# Tuning a minibinder against a bacterial PEGA domain-containing protein

The target, a bacterial PEGA domain-containing protein: MSGSYLSTSNPYFNDRYSFNTTISNLNSNYLPYGYGNGSITVWTNCGTDGNIKVYLNGTYIGKLTKYFINGIPNCGELGTLSVNKPEGIYKIEAKGNEYSWSGNIKISRDRCLIQGLQK

The starting binder, 64 residues long: VSKLSSSHPLMFSFELPKKEAEAIMKEYREWLKRNPELVKKDGGDGSYQALLFLEFLKERKKKQ

Modelled complex:
């Protein structure tokens, strides 16, 4: 359990990149000198399931109206859904017309999680 | 939450340092140009796309 949420259950990912695994390093919005945010860049390779609505911890954060079939997009690339969030563990959910995706992800300060919703 | 509607796409996320992400992805795009036989016309499914990027990362690690 502990390892999967820290690496987003992707063992291929970990050899060259570190995660900030310490929850105690989360900053609140009320800290006088700022707070630590990471980002998530959500994308899809699915062009046949309409717009894909995306939620973090049950909160709607936007929708995907574009898709990518010629490689993985970069952080913040046009056509992705990219948001900044305080570091922490989030449940992601996404819904197209017939497809749905869900899972747990970790957003880490000063890092970008490139999260594909793929068919 | 254990159900994925496609070949486990949420299991193939990648985390990049924000400061390096642009450079890493630029290197990936150039790596694809040098290895055109690995690029499928339809892009491949999500598992293929993830494994291809992981292969690039392994190659990148060897150069460091």

The site centred on the target strand running from R111 to Q118. The binder laid its own strand, residues 10 to 17, alongside it, while its helices reached the target loop around I72 and its N-terminal loop lay near target Y99 and W101.

All structures and effects here came from computation, and none was measured at the bench. Each step made one or two swaps in the reference, meaning the best design up to that point.

## The binder strand and its flanks

Step 1 combined S13A and F14R. S13 had rested against target L113 and Q115, while F14 had leaned on target I72 and shared a backbone hydrogen bond with I114. Introducing the pair lowered predicted affinity sharply, and the model could no longer place the binder reliably. Putting a charged arginine against a nonpolar isoleucine was the likelier culprit, though neither swap was tested alone.

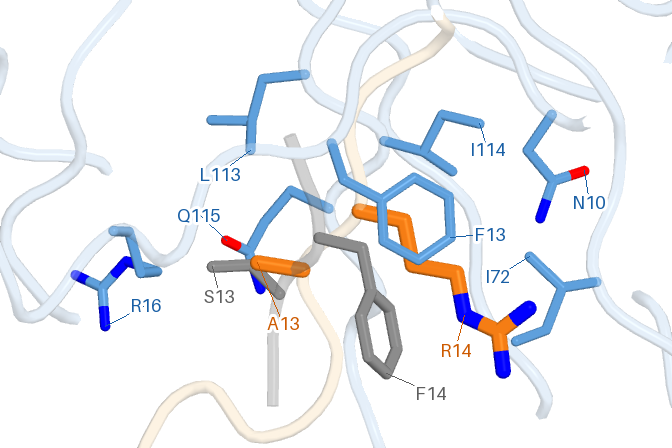
F14R and S13A near target I72, L113, I114 and Q115, with old side chains in gray, new ones in orange and target residues in blue. Here and below, any dashes link polar atoms that lie close in one sampled model; the text follows the consensus of the predictions, so the two can differ.

Step 2 paired L4D with R29A. L4 had only grazed target S100, and R29, in the first helix, had hydrogen-bonded to the backbone of target I72. With both swaps, the modelled result was a loss of binding. Neither new residue kept a steady hold on the target, although binder M11 reached target I92 as the pose moved. Alanine cannot replace arginine's side-chain hydrogen bond, which may explain the loss, but L4D could have contributed.

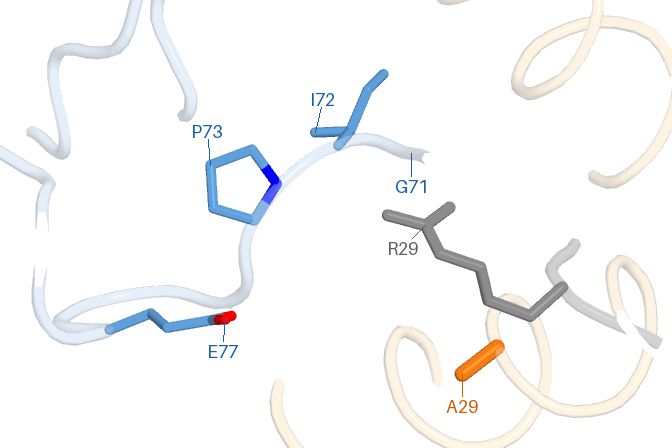
R29A beside target G71, I72, P73 and E77.

Step 3 brought in S6G and L10M. S6 had sat against target Y99, and L10 against target I92, S102 and Q115. Predicted engagement was enhanced, and this design became the reference. G6 made no lasting contact, but M10 now touched target F13 and Q118 and formed backbone hydrogen bonds with W101 and Q118. Binder F12 also gained contact with target I72 and a hydrogen bond to Q118, while binder S13 and L16 lost some packing. A flexible methionine, a freer loop or both may have let this end of the strand pair more fully.

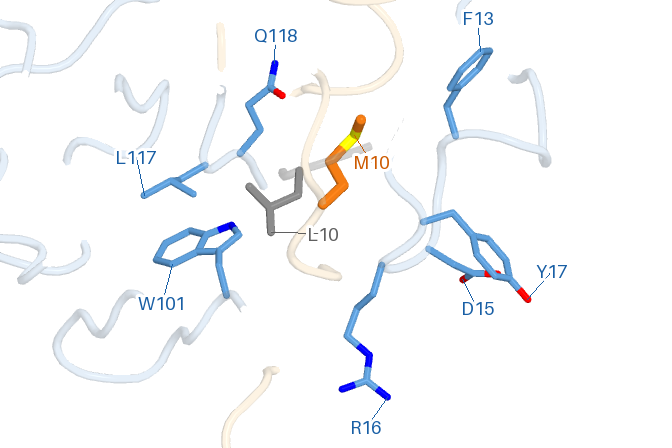
L10M among target F13, Y17, W101, L117 and Q118.

Step 4 was K18A, at the start of the first helix. The lysine had lain against target G38, D110 and R111, with a backbone hydrogen bond to D110. Introducing alanine raised computed affinity, so the reference now carried S6G, L10M and K18A. A18 kept only the backbone bond, and in the adjusted pose binder M25 reached target I114 while binder L4 left Y99. Removing a long, positive side chain from beside R111 may have relieved crowding or repulsion.

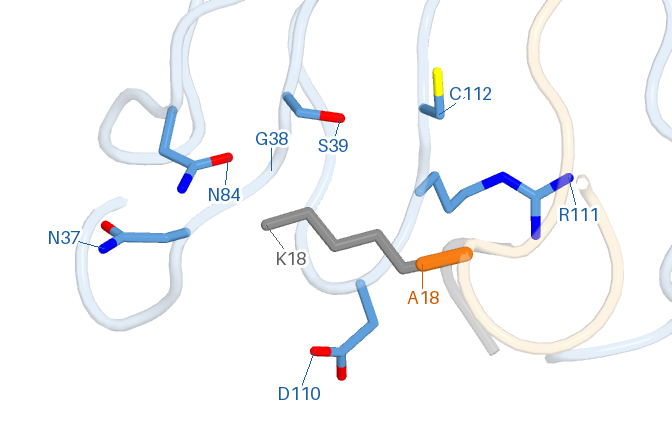
K18A next to target G38, S39, D110 and R111.

Step 5 joined H8M and S13N. H8 had only brushed target Q118 and K119, and S13 had touched Q115. The pair produced no real change in predicted binding, so the reference stayed. M8 remained at the fringe, while N13 added contact with target L113 and a hydrogen bond to Q115. Exposed polar groups already bond well with water, which may be why that bond brought no clear gain.

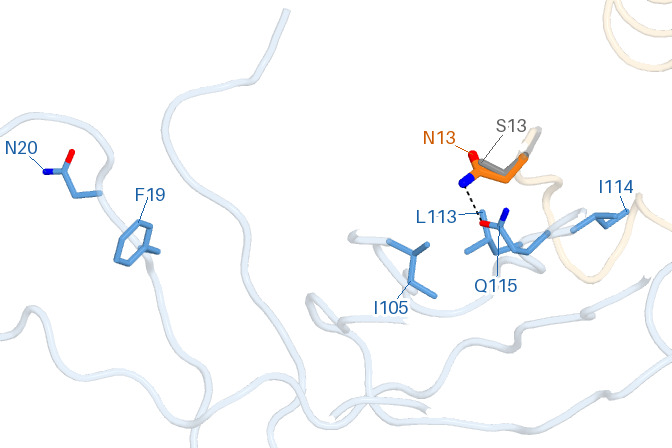
S13N near target F19, L113, I114 and Q115.

## The two ends of the target strand

Step 6 made S7E and G46R. S7 had made glancing contact with target Y99, and G46, in the third helix, had formed a backbone hydrogen bond with target K119. Modelled engagement was severely impaired. E7 stayed peripheral, but R46 pressed against target Q118 and K119, still bonding to the latter's backbone. Along the strand, binder F12 traded its bond to Q118 for one to Q115, and binder F14 and E15 lost their packing against I114 and L113. The bulky arginine may have pushed the strand out of position.

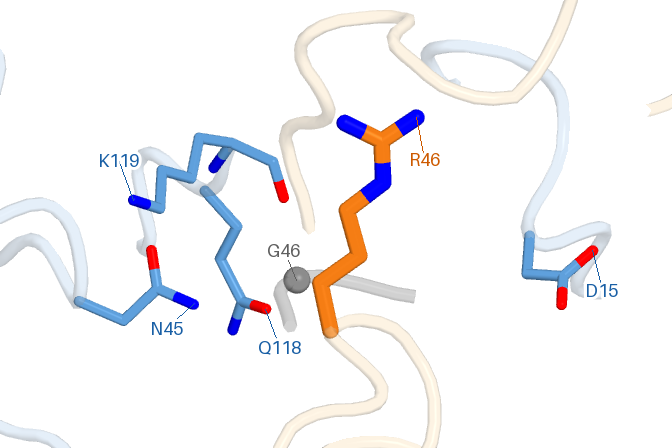
G46R beside target D15, N45, Q118 and K119.

Step 7 was E15D. The glutamate had formed a salt bridge with target R111, hydrogen-bonded to S108 and rested against R111 and L113. Introducing aspartate lowered predicted affinity. D15 kept the salt bridge and the packing but lost the bond to S108, probably because it was one carbon shorter. Farther away, binder G44 and Q49 lost hydrogen bonds to target N45 and F68.

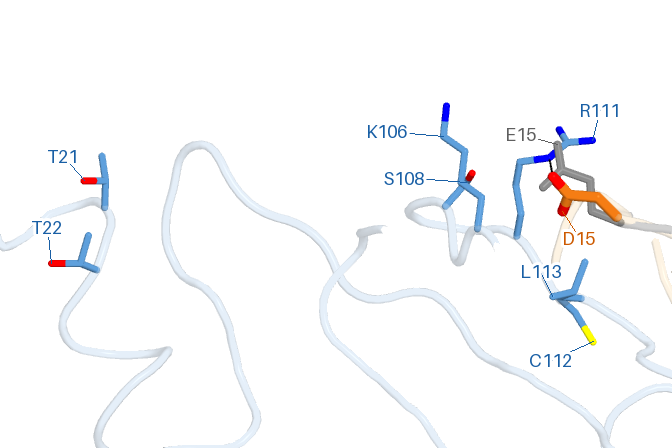
E15D near target K106, S108, R111 and L113.

Step 8 tested S13N alone, replacing the serine that lay against target Q115. The computed result was essentially unchanged binding, and the swap was not kept. N13 again touched target L113 and bonded to Q115, while binder G44 and Q49 gave up some contacts. Either small polar residue seemed to suit this position.

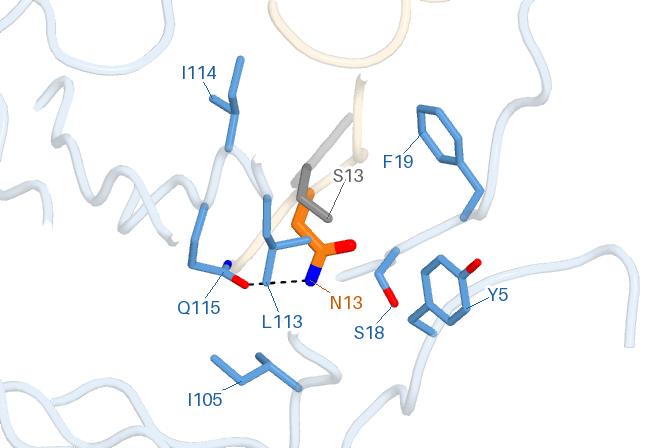
S13N with target F19, I105, L113 and Q115 around it.

Step 9 tested H8M alone, where histidine had skimmed target Q118 and K119. Predicted engagement was preserved, leaving the reference in place. Methionine skimmed the same two residues, so the side chain here probably had little to do with the interface.

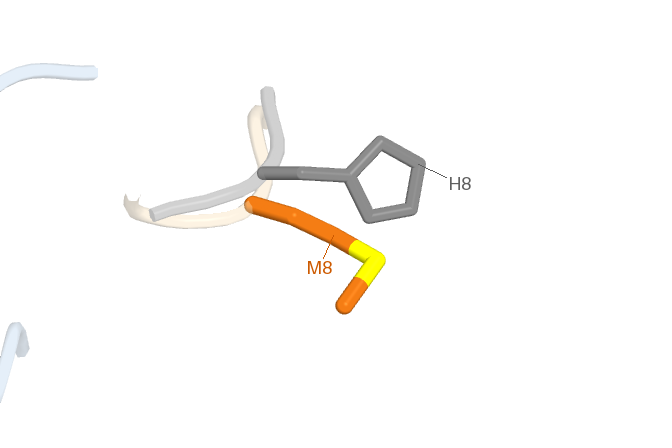
H8M, with the old binder laid onto the new pose and no target residue close enough to be drawn.

## The third helix and the strand's side chains

Step 10 combined Q49H and E55K. Q49 had nestled against target W43 and N45 and hydrogen-bonded to N45, Q118 and the backbone of F68, whereas E55 had no stable contact. Introducing both lowered modelled affinity. H49 lay against target N70 and G71 with none of those bonds, and K55 stayed off the target. Binder F12, F14 and E15 also lost packing as the pose moved. A rigid ring probably could not stand in for glutamine's flexible amide, although the charge reversal at 55 may also have mattered.

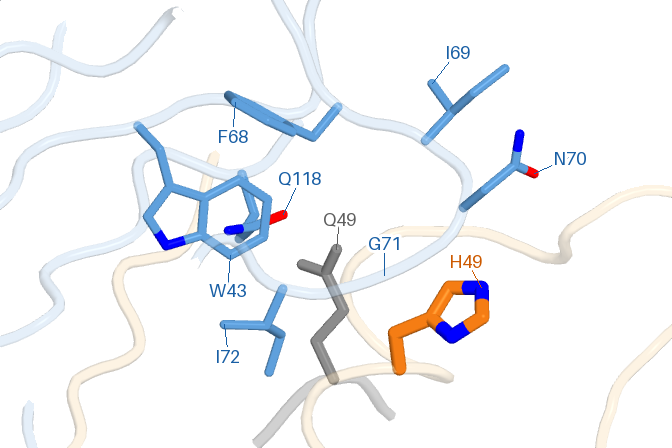
Q49H among target W43, F68, N70, G71 and Q118.

Step 11 made E15K and Q49N, replacing both the partner of target R111 and S108 and the glutamine that bridged target N45, F68 and Q118. The prediction was a heavy loss of binding, with no trustworthy pose from which to read contacts. Lysine would have put a positive charge beside R111, and asparagine may have been too short for glutamine's partners. Their shares of the loss could not be separated.

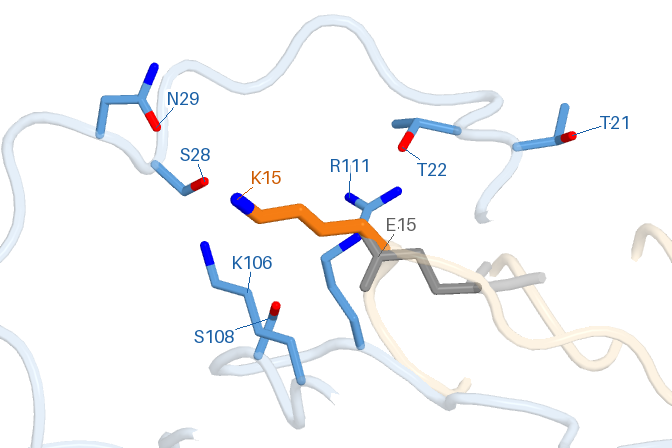
E15K near target K106, S108 and R111, with the variant laid onto the earlier design's pose.

Step 12 was F12G. The phenylalanine had lain against target I72, and its backbone had bonded to target G116 and Q118. Computed engagement was badly impaired. G12 kept only the G116 bond. Binder P9 came away from target W101, and binder M10 lost its backbone bonds to W101 and Q118 despite finding new packing. Glycine removed a large nonpolar surface and is a poor strand former, so it likely loosened this whole stretch.

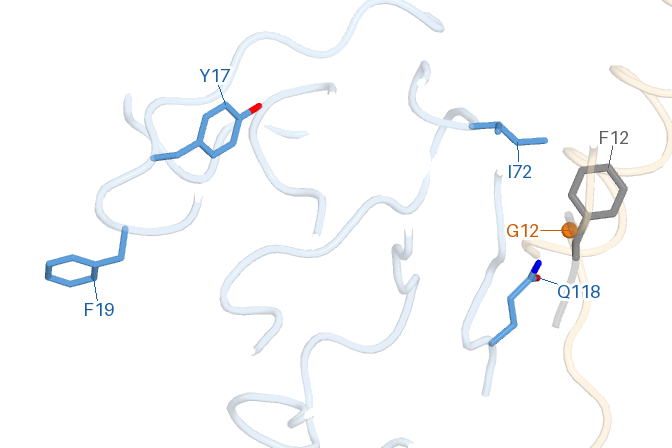
F12G beside target Y17, F19, I72 and Q118.

## The loops and the rim of the interface

Step 13 paired S2H with L57E, at two positions with no persistent target contact. Introducing them kept predicted affinity about level, and the reference stood. Neither new residue engaged the target, which probably explains the tolerance. Binder G44 and Q49 lost the same contacts as in step 8, suggesting that not all of their interactions were essential.

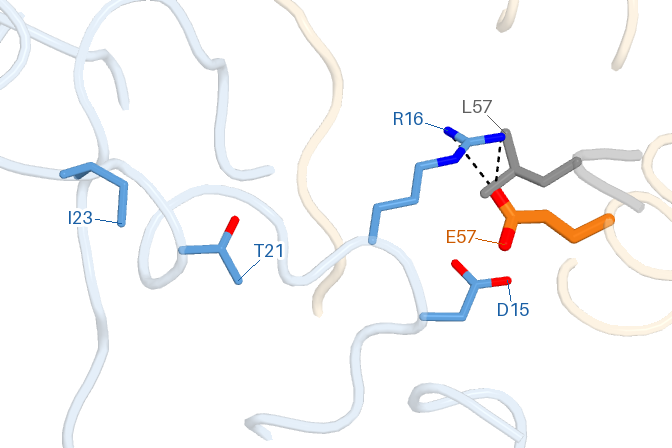
L57E with target D15, R16, T21 and I23 nearby.

Step 14 made S5T and P17A. S5 had no regular partner on the target, while P17, where the strand met the first helix, had rested on target R111. The modelled outcome was a large loss of binding, and no dependable pose emerged. Proline's rigid ring may have fixed that junction as well as covering R111, though S5T was not ruled out as a cause.

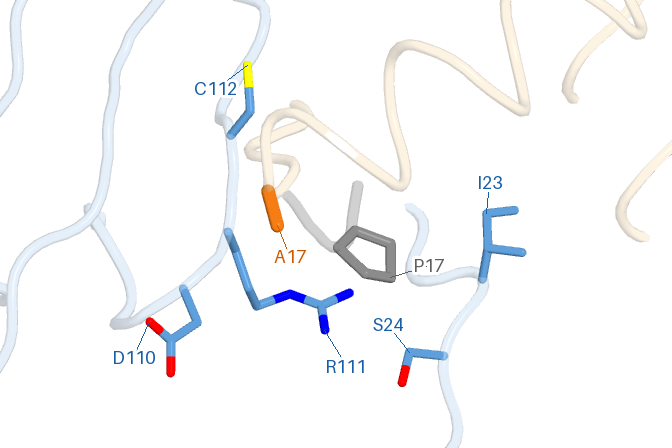
P17A near target D110, R111 and C112, with the variant laid onto the earlier design's pose.

Step 15 combined D42E and G43D. D42, in the second helix, had touched target I69 and hydrogen-bonded to the backbone of G71, and G43 had just grazed I69. Predicted engagement was impaired. E42 kept the bond but lost the I69 packing, and D43 remained marginal. The longer acid may have fitted less snugly, or the loop may have needed glycine's freedom to turn.

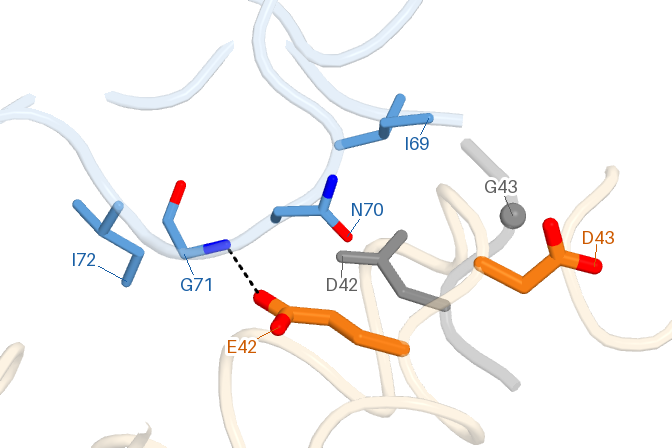
D42E and G43D along target I69, N70, G71 and I72.

Step 16 tested G46R alone, replacing the glycine that bonded backbone to backbone with target K119. Introducing arginine lowered computed affinity steeply, so this swap was enough to produce a loss like that of step 6. R46 again lay against target Q118 and K119, and binder F12, F14 and E15 lost the same contacts as before. Its bulk, or its charge beside a lysine, probably displaced the strand.

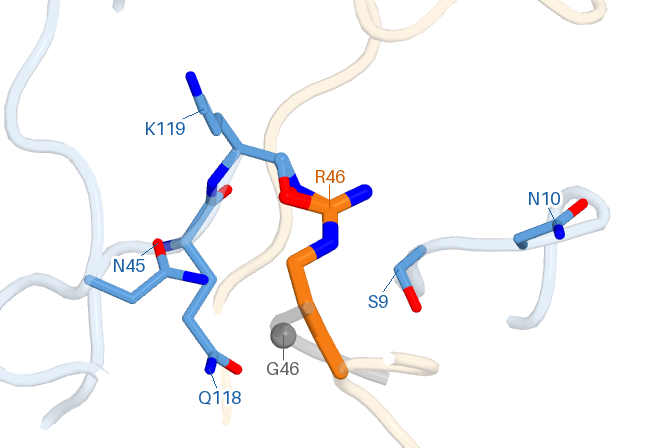
G46R near target N10, N45, Q118 and K119.

Step 17 combined G6S, restoring the original serine, with E15D. G6 had made no steady contact, while E15 had engaged target S108, R111 and L113. Predicted binding hardly changed, so the reference was retained. S6 stayed off the target, D15 again kept the salt bridge without the S108 bond, and binder F14 gained contact with target F19. The contacts did not clearly explain why E15D cost something in step 7 and not here, so its penalty may have depended on context.

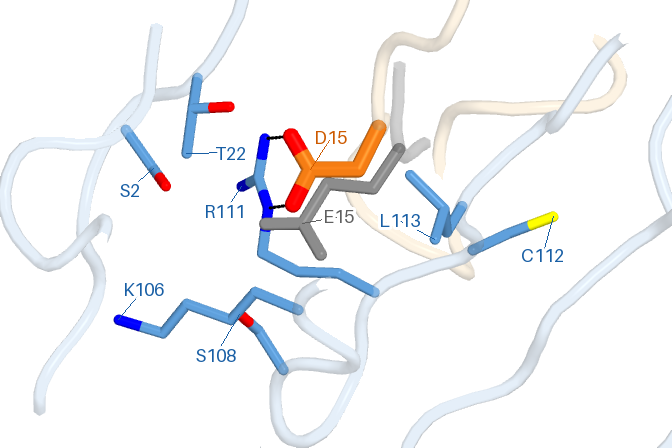
E15D beside target K106, S108, R111 and L113.

## What this target wants from a binder

The best design was the one from step 4, carrying S6G, L10M and K18A. It had a confidently modelled interface and was predicted to bind far better than the start.

Its sequence: VSKLSGSHPMMFSFELPAKEAEAIMKEYREWLKRNPELVKKDGGDGSYQALLFLEFLKERKKKQ

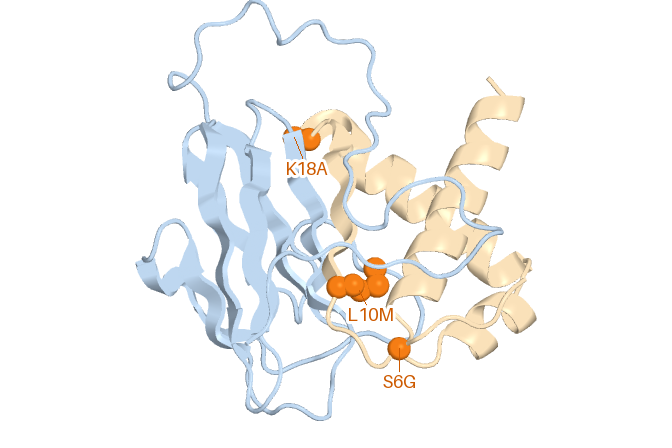
The whole final complex, with the target in pale blue, the binder in pale orange and the side chains that differ from the start as orange spheres.

The predictions favored a binder strand paired with the target's, held by backbone hydrogen bonds from binder positions 10, 12, 14, 16 and 18 to target Q118, G116, I114, C112 and D110. Target I72 was the nonpolar hub, covered by binder F12, F14, M25, Y28 and F53. The clearest evidence there was for keeping a large side chain at 12, and the same probably held for 14.

Near target R111, the models favored an acid at binder position 15, with glutamate the safer choice, and alanine over lysine at 18. At the other end, they favored glycine over arginine at 46 and methionine at 10, although that methionine was only introduced together with S6G. Paired swaps gave weaker grounds for keeping P17, R29, D42, G43 and Q49. Positions 2, 8, 13 and 57 tolerated the alternatives tried.

The predictions argued against stripping or charging the aromatic patch on I72, placing positive side chains beside R111, and crowding K119. Extra contacts alone were a poor guide, since the best design came partly from trimming a side chain while keeping its backbone bond.